Researcher: The target is an RES family NAD+ phosphorylase from Burkholderia gladioli: MGLDSRAPCTSGAQYSGELYRYTMPEYAEGTWNLYQRNIDSNHRYSPPGVGAIYAGTTPQTSLAEVTSYEPLKGQVLVTKNFVINNVLDLTNPAARQALGVTVDQLTQPSHGGAAYDTTQAISTWAREQGYHAILAPSAQLQGGVNLISFKPLGR

The starting design is an 83-residue minibinder: DLEKLIKDYRKNPPDDEEEMMKFFTKFAREVVQYLGSNKEKLKKIKDPVKKFIKELKGNEKFKDFIEDQEQVLDLLDKWLDEL

Where do they meet?

Modeller: The binder's second and fourth helices lie against a target helix spanning P59 to S68, the loops E70 to Q75 and Q140 to Q142, and strand residues Y22, V76 and L77. All structures and binding effects here are predicted, not measured. Each design is compared with its parent, the best so far.

Researcher: Is L76I, in the binder's fourth helix, favourable for binding?

Modeller: It looks neutral in the prediction, so the parent stays. Leucine only grazes target L63, and isoleucine makes no lasting contact, so there seems little to lose.

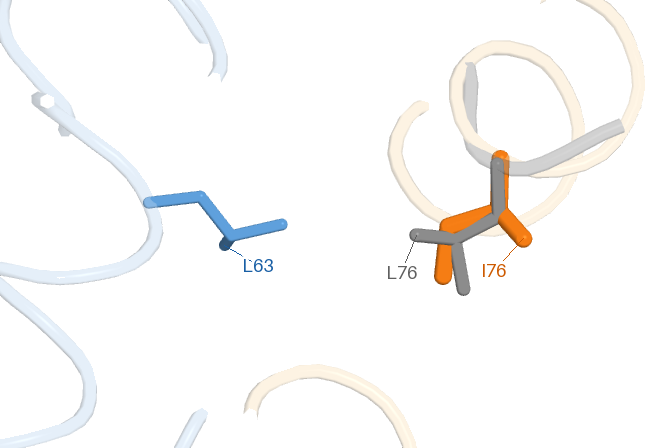
L76I beside target L63, with the old side chain gray, the new one orange and the target blue. In every panel, a dashed line is a polar contact in that particular model; the text goes by what most predictions agree on, which may be fewer bonds.

Researcher: Does V32A, in the second helix, hold the target more tightly?

Modeller: Seemingly not; it is predicted to be far worse, with no reliable placement. Valine nestles among target Q60, L63, A64 and L141, and alanine probably leaves that largely hydrophobic space underfilled.

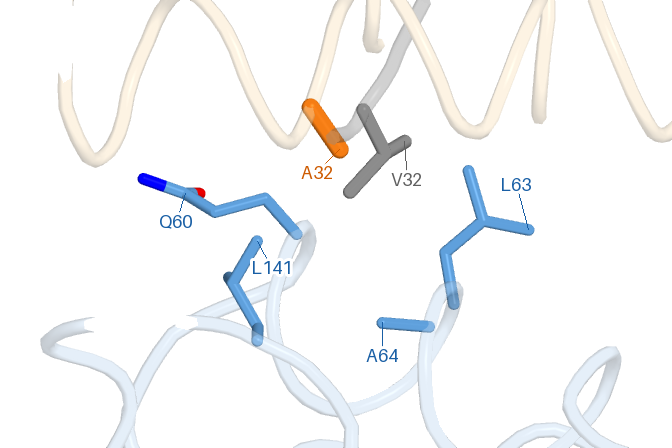
V32A with target Q60, L63, A64 and L141.

Researcher: How does M21Y with A28G fare?

Modeller: Far worse in the model, which finds no convincing pose. Methionine lay against target P71 and K73, while alanine brushed L72. Tyrosine may fit poorly, or glycine may destabilize the second helix; their effects cannot be separated.

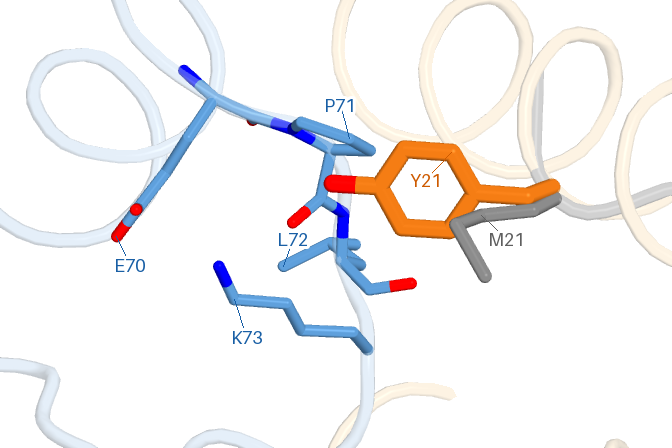
M21Y, laid onto the earlier design's pose, with target E70, P71, L72 and K73.

Researcher: Is Q33R with V72M favourable?

Modeller: It is predicted to be neutral, and the parent remains. Arginine gives up glutamine's hydrogen bond to the target's Q140 backbone and just skims L141. Methionine presses against target Y22, L63 and L72, which valine hardly reached. A loss and a gain may cancel.

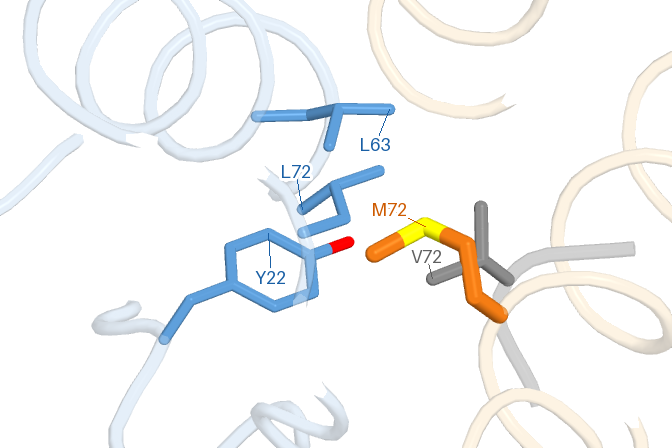
V72M with target Y22, L63 and L72.

Researcher: Does S37Y tighten the hold?

Modeller: Seemingly not; the predicted grip stays similar, so serine stays. It already rests on target Q142. Tyrosine adds contact with L141 and a hydrogen bond to the Q142 backbone, without evident benefit.

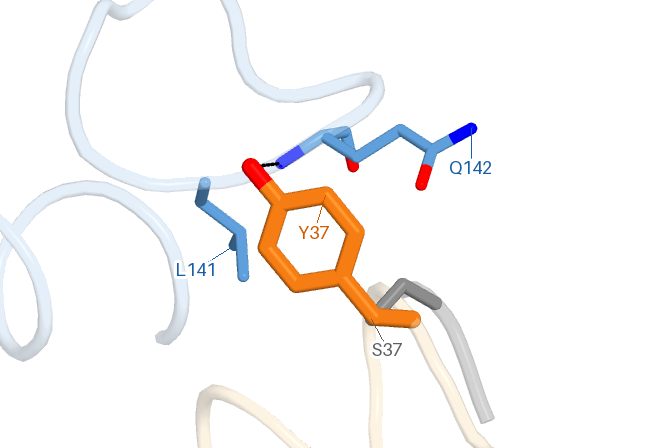
S37Y with target L141 and Q142.

Researcher: How does T25V with A28T compare?

Modeller: It is predicted to fare far worse. T25 touched target T67 and P71 and hydrogen-bonded to the L72 backbone. Valine, lacking the hydroxyl, only lies against E70 and P71. T28 reaches target L63, while binder F24 loses target L72. The missing bond or added bulk at 28 could be responsible.

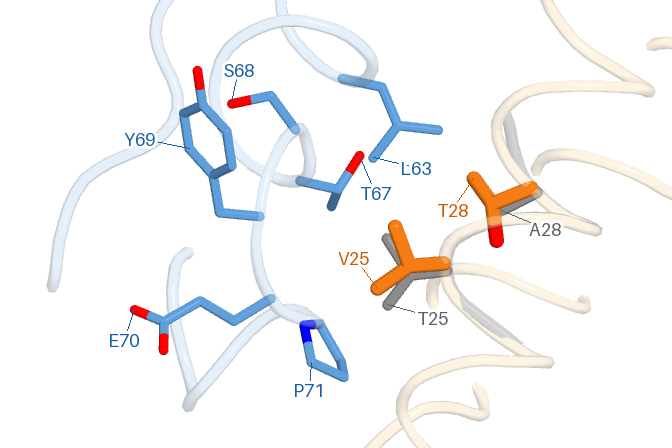
T25V and A28T with target L63 and T67 to P71, the old binder laid onto the new pose.

Researcher: Is G36S favourable?

Modeller: Strongly unfavourable in the prediction, with no dependable binding pose. This second-helix glycine lightly touches target L141 and Q142. Even a small side chain may obstruct that approach.

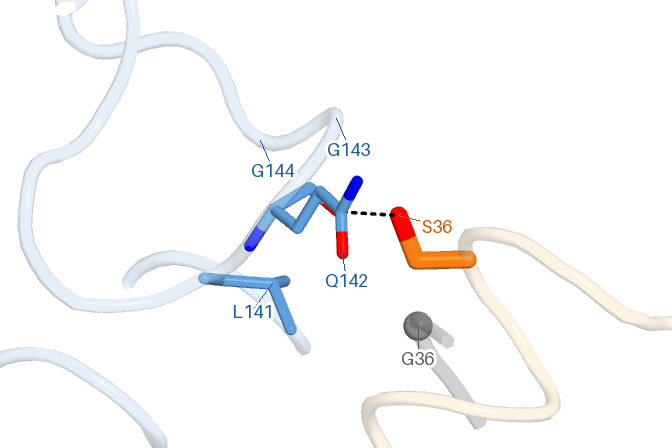
G36S with target L141, Q142, G143 and G144.

Researcher: Does G36Y hold on more tightly?

Modeller: Seemingly not; its computed grip is far weaker. Tyrosine hydrogen-bonds to target T58 and T61 and contacts Q60, L141, G143 and G144. Yet further along the helix, binder M21, F24 and T25 lose target K73, L72 and T67, respectively. A side chain here plausibly shifts the whole helix.

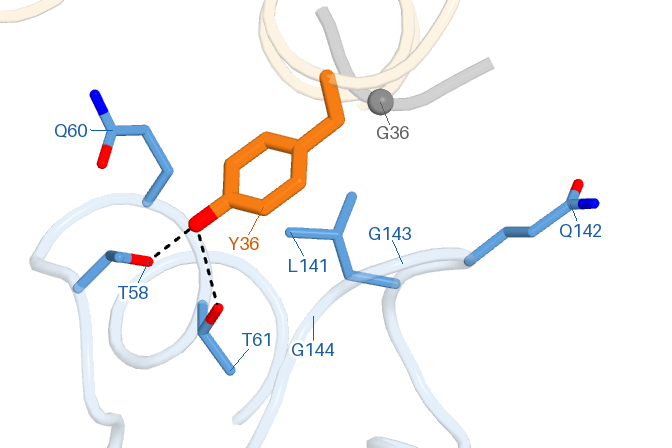
G36Y with target T58, Q60, T61 and L141 to G144.

Researcher: How does V32I fare?

Modeller: Far worse by prediction, with no trustworthy placement. Isoleucine adds just one carbon among target Q60, L63, A64 and L141. Since alanine also does badly, the space seems closely matched to valine.

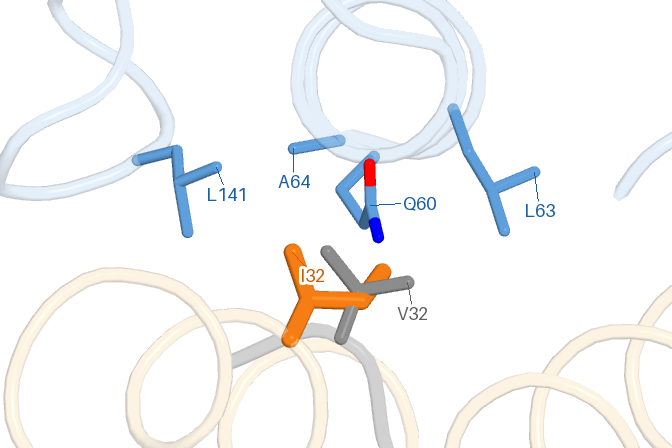
V32I with target Q60, L63, A64 and L141.

Researcher: Is L35I favourable?

Modeller: Favourable in the model, and it becomes the parent. Leucine grazes target Q60, whereas isoleucine has no persistent target contact. The contacts do not explain the gain.

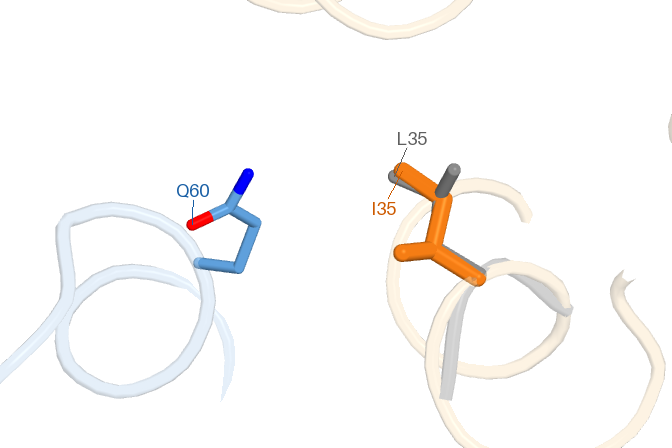
L35I beside target Q60.

Researcher: Does Q33S strengthen the grip?

Modeller: Seemingly not; the predicted grip loosens. Serine loses the hydrogen bond to the target's Q140 backbone and only brushes L141. Arginine also lost that bond without an overall penalty, though its length or the accompanying V72M may have compensated.

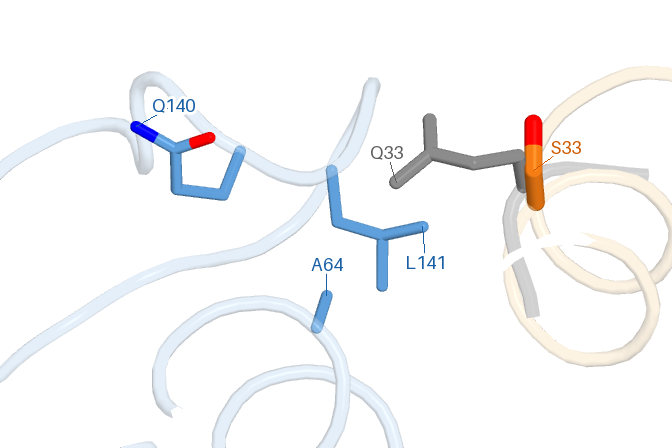
Q33S with target A64, Q140 and L141.

Researcher: How does F24I compare?

Modeller: About equally in the prediction, so phenylalanine stays. Its ring rests on target L72, which isoleucine scarcely meets. Binder Q71 and L75 gain contact with target V76 and L77, perhaps offsetting that.

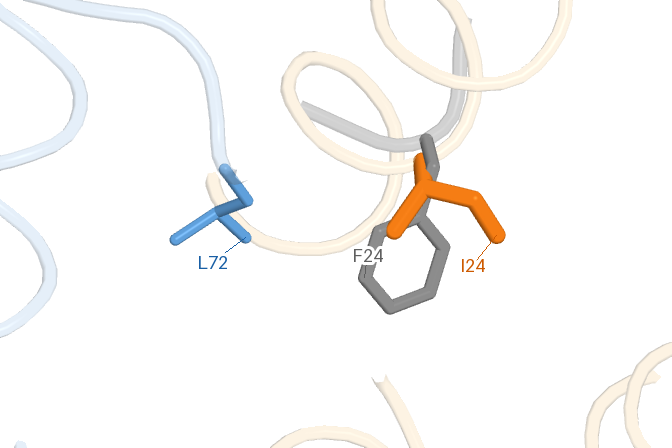
F24I beside target L72.

Researcher: Is F65Y with Q69N, in the fourth helix, favourable?

Modeller: The pair is predicted to be favourable, and both are carried forward. F65 grazed target L72, and tyrosine now hydrogen-bonds to its backbone. Q69 lay against L72, whereas asparagine bonds to the target's G74 backbone. These polar groups probably suit the loop's accessible backbone, though neither substitution can take the credit alone.

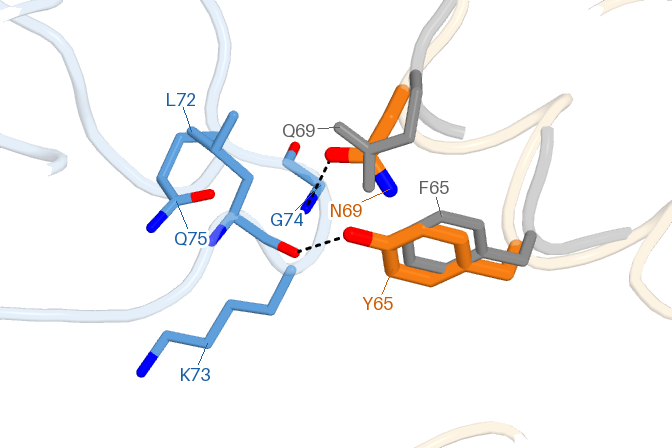
F65Y and Q69N with target L72, K73, G74 and Q75.

Researcher: Does L75H hold on more tightly?

Modeller: Seemingly yes, by prediction, making it the new parent. Leucine contacted target L77. Histidine keeps that, lies against Y22 and hydrogen-bonds to it, while binder V72 also settles against Y22. A ring with polar nitrogens plausibly suits both tyrosine's aromatic surface and its hydroxyl.

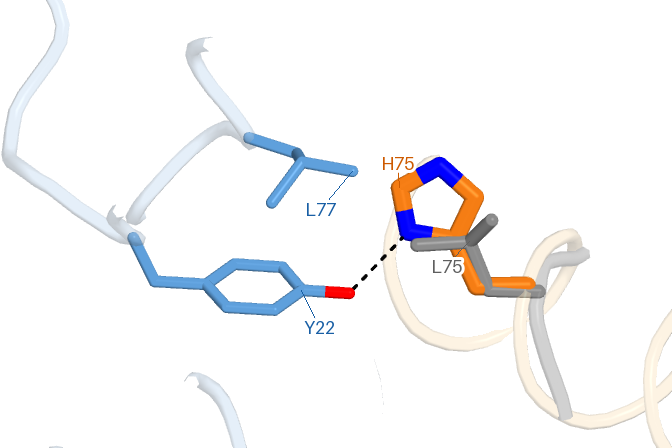
L75H with target Y22 and L77.

Researcher: How does F24T with A28K fare?

Modeller: Far worse in the model, with no credible pose. F24 covered target L72, and A28 sat just within reach of L63 and L72. Threonine offers less hydrophobic surface, and lysine may force bulk and charge between the leucines. Either could matter.

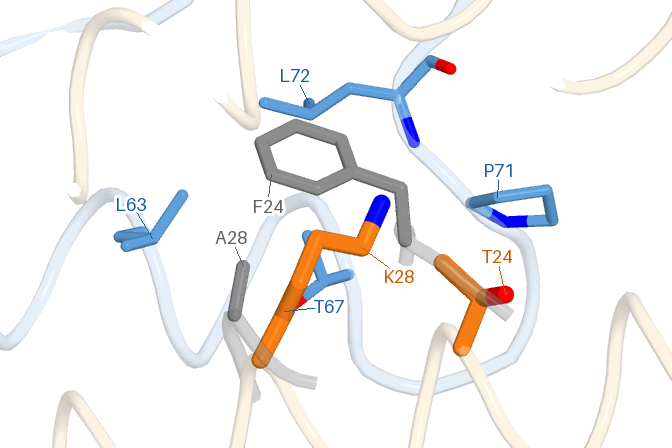
F24T and A28K with target L63, T67, P71 and L72.

Researcher: Is R29M favourable?

Modeller: Its predicted effect is neutral, so arginine stays. Arginine hydrogen-bonds to target T67, Q140 and the A64 backbone, and leans on T67 and S68. Methionine merely skims T67. Those bonds may do little more than repay the cost of shedding water.

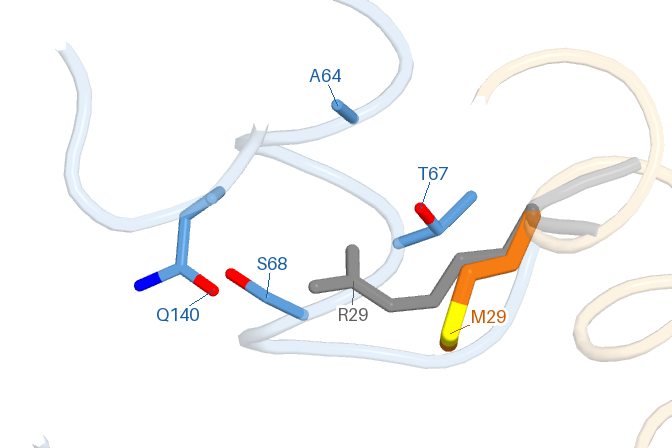
R29M with target A64, T67, S68 and Q140.

Researcher: Does F24W tighten the hold?

Modeller: Seemingly not; the modelled grip stays similar, and the parent is kept. Both rings rest on target L72, while binder N69 loses its bond to target G74 and binder V72 loses target L72. The larger ring brings no apparent advantage.

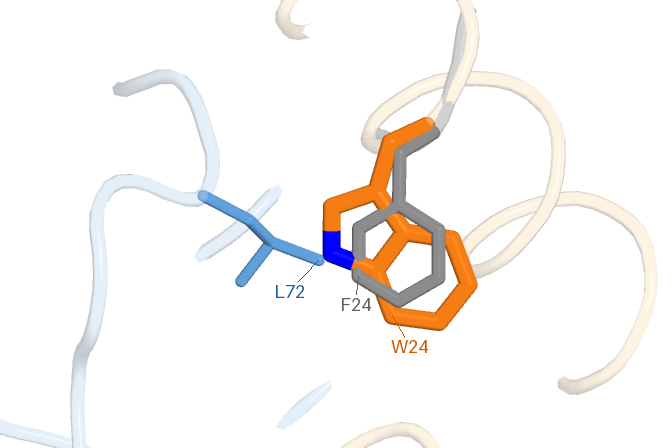
F24W beside target L72.

Researcher: How does W79N compare?

Modeller: It is predicted to fare worse. Tryptophan, in the fourth helix, spreads across target P59, Q60 and L63, while asparagine hardly reaches Q60. Binder S37 also loses target Q142. A small polar side chain probably covers this patch too poorly.

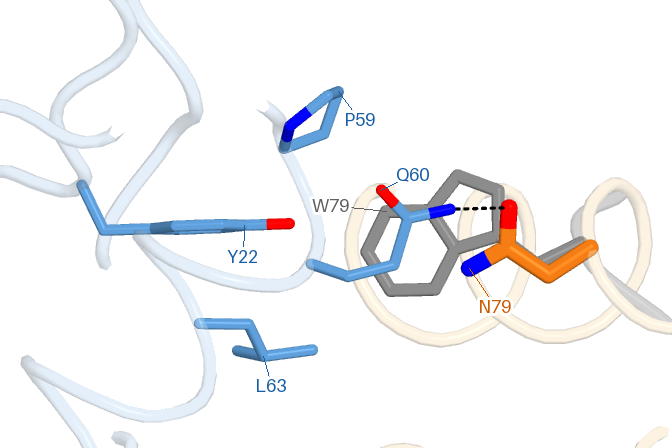
W79N with target Y22, P59, Q60 and L63.

Researcher: Which design is best overall?

Modeller: The one carrying L35I, F65Y, Q69N and L75H. It is predicted to bind far better than the start, with a confidently modelled interface: DLEKLIKDYRKNPPDDEEEMMKFFTKFAREVVQYIGSNKEKLKKIKDPVKKFIKELKGNEKFKDYIEDNEQVLDHLDKWLDEL

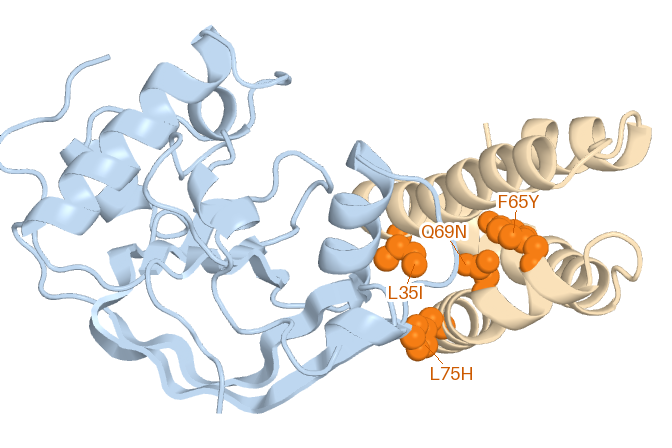
The final complex, with the target pale blue, the binder pale orange and side chains that differ from the start as orange spheres.

Researcher: What does this target want from a binder?

Modeller: The predictions favour a close-fitting second helix, with valine at 32 against target L63 and L141, and glycine at 36. They support keeping T25 for the target's L72 backbone and a small alanine at 28, though those positions change only in pairs. Q33, bonding to the target's Q140 backbone, is preferred over serine, and isoleucine at 35 helps for unclear reasons.

On the fourth helix, they favour Y65 and N69 together for the target's L72 and G74 backbone, H75 for target Y22 and L77, and a broad ring, W79, over target P59 and L63. Binder position 24 tolerates the sizeable hydrophobic residues tried, and 29, 37 and 76 each accept a substitution. The predictions argue against resizing V32, adding a side chain at 36 or shrinking W79, and against assuming that more contacts mean tighter binding.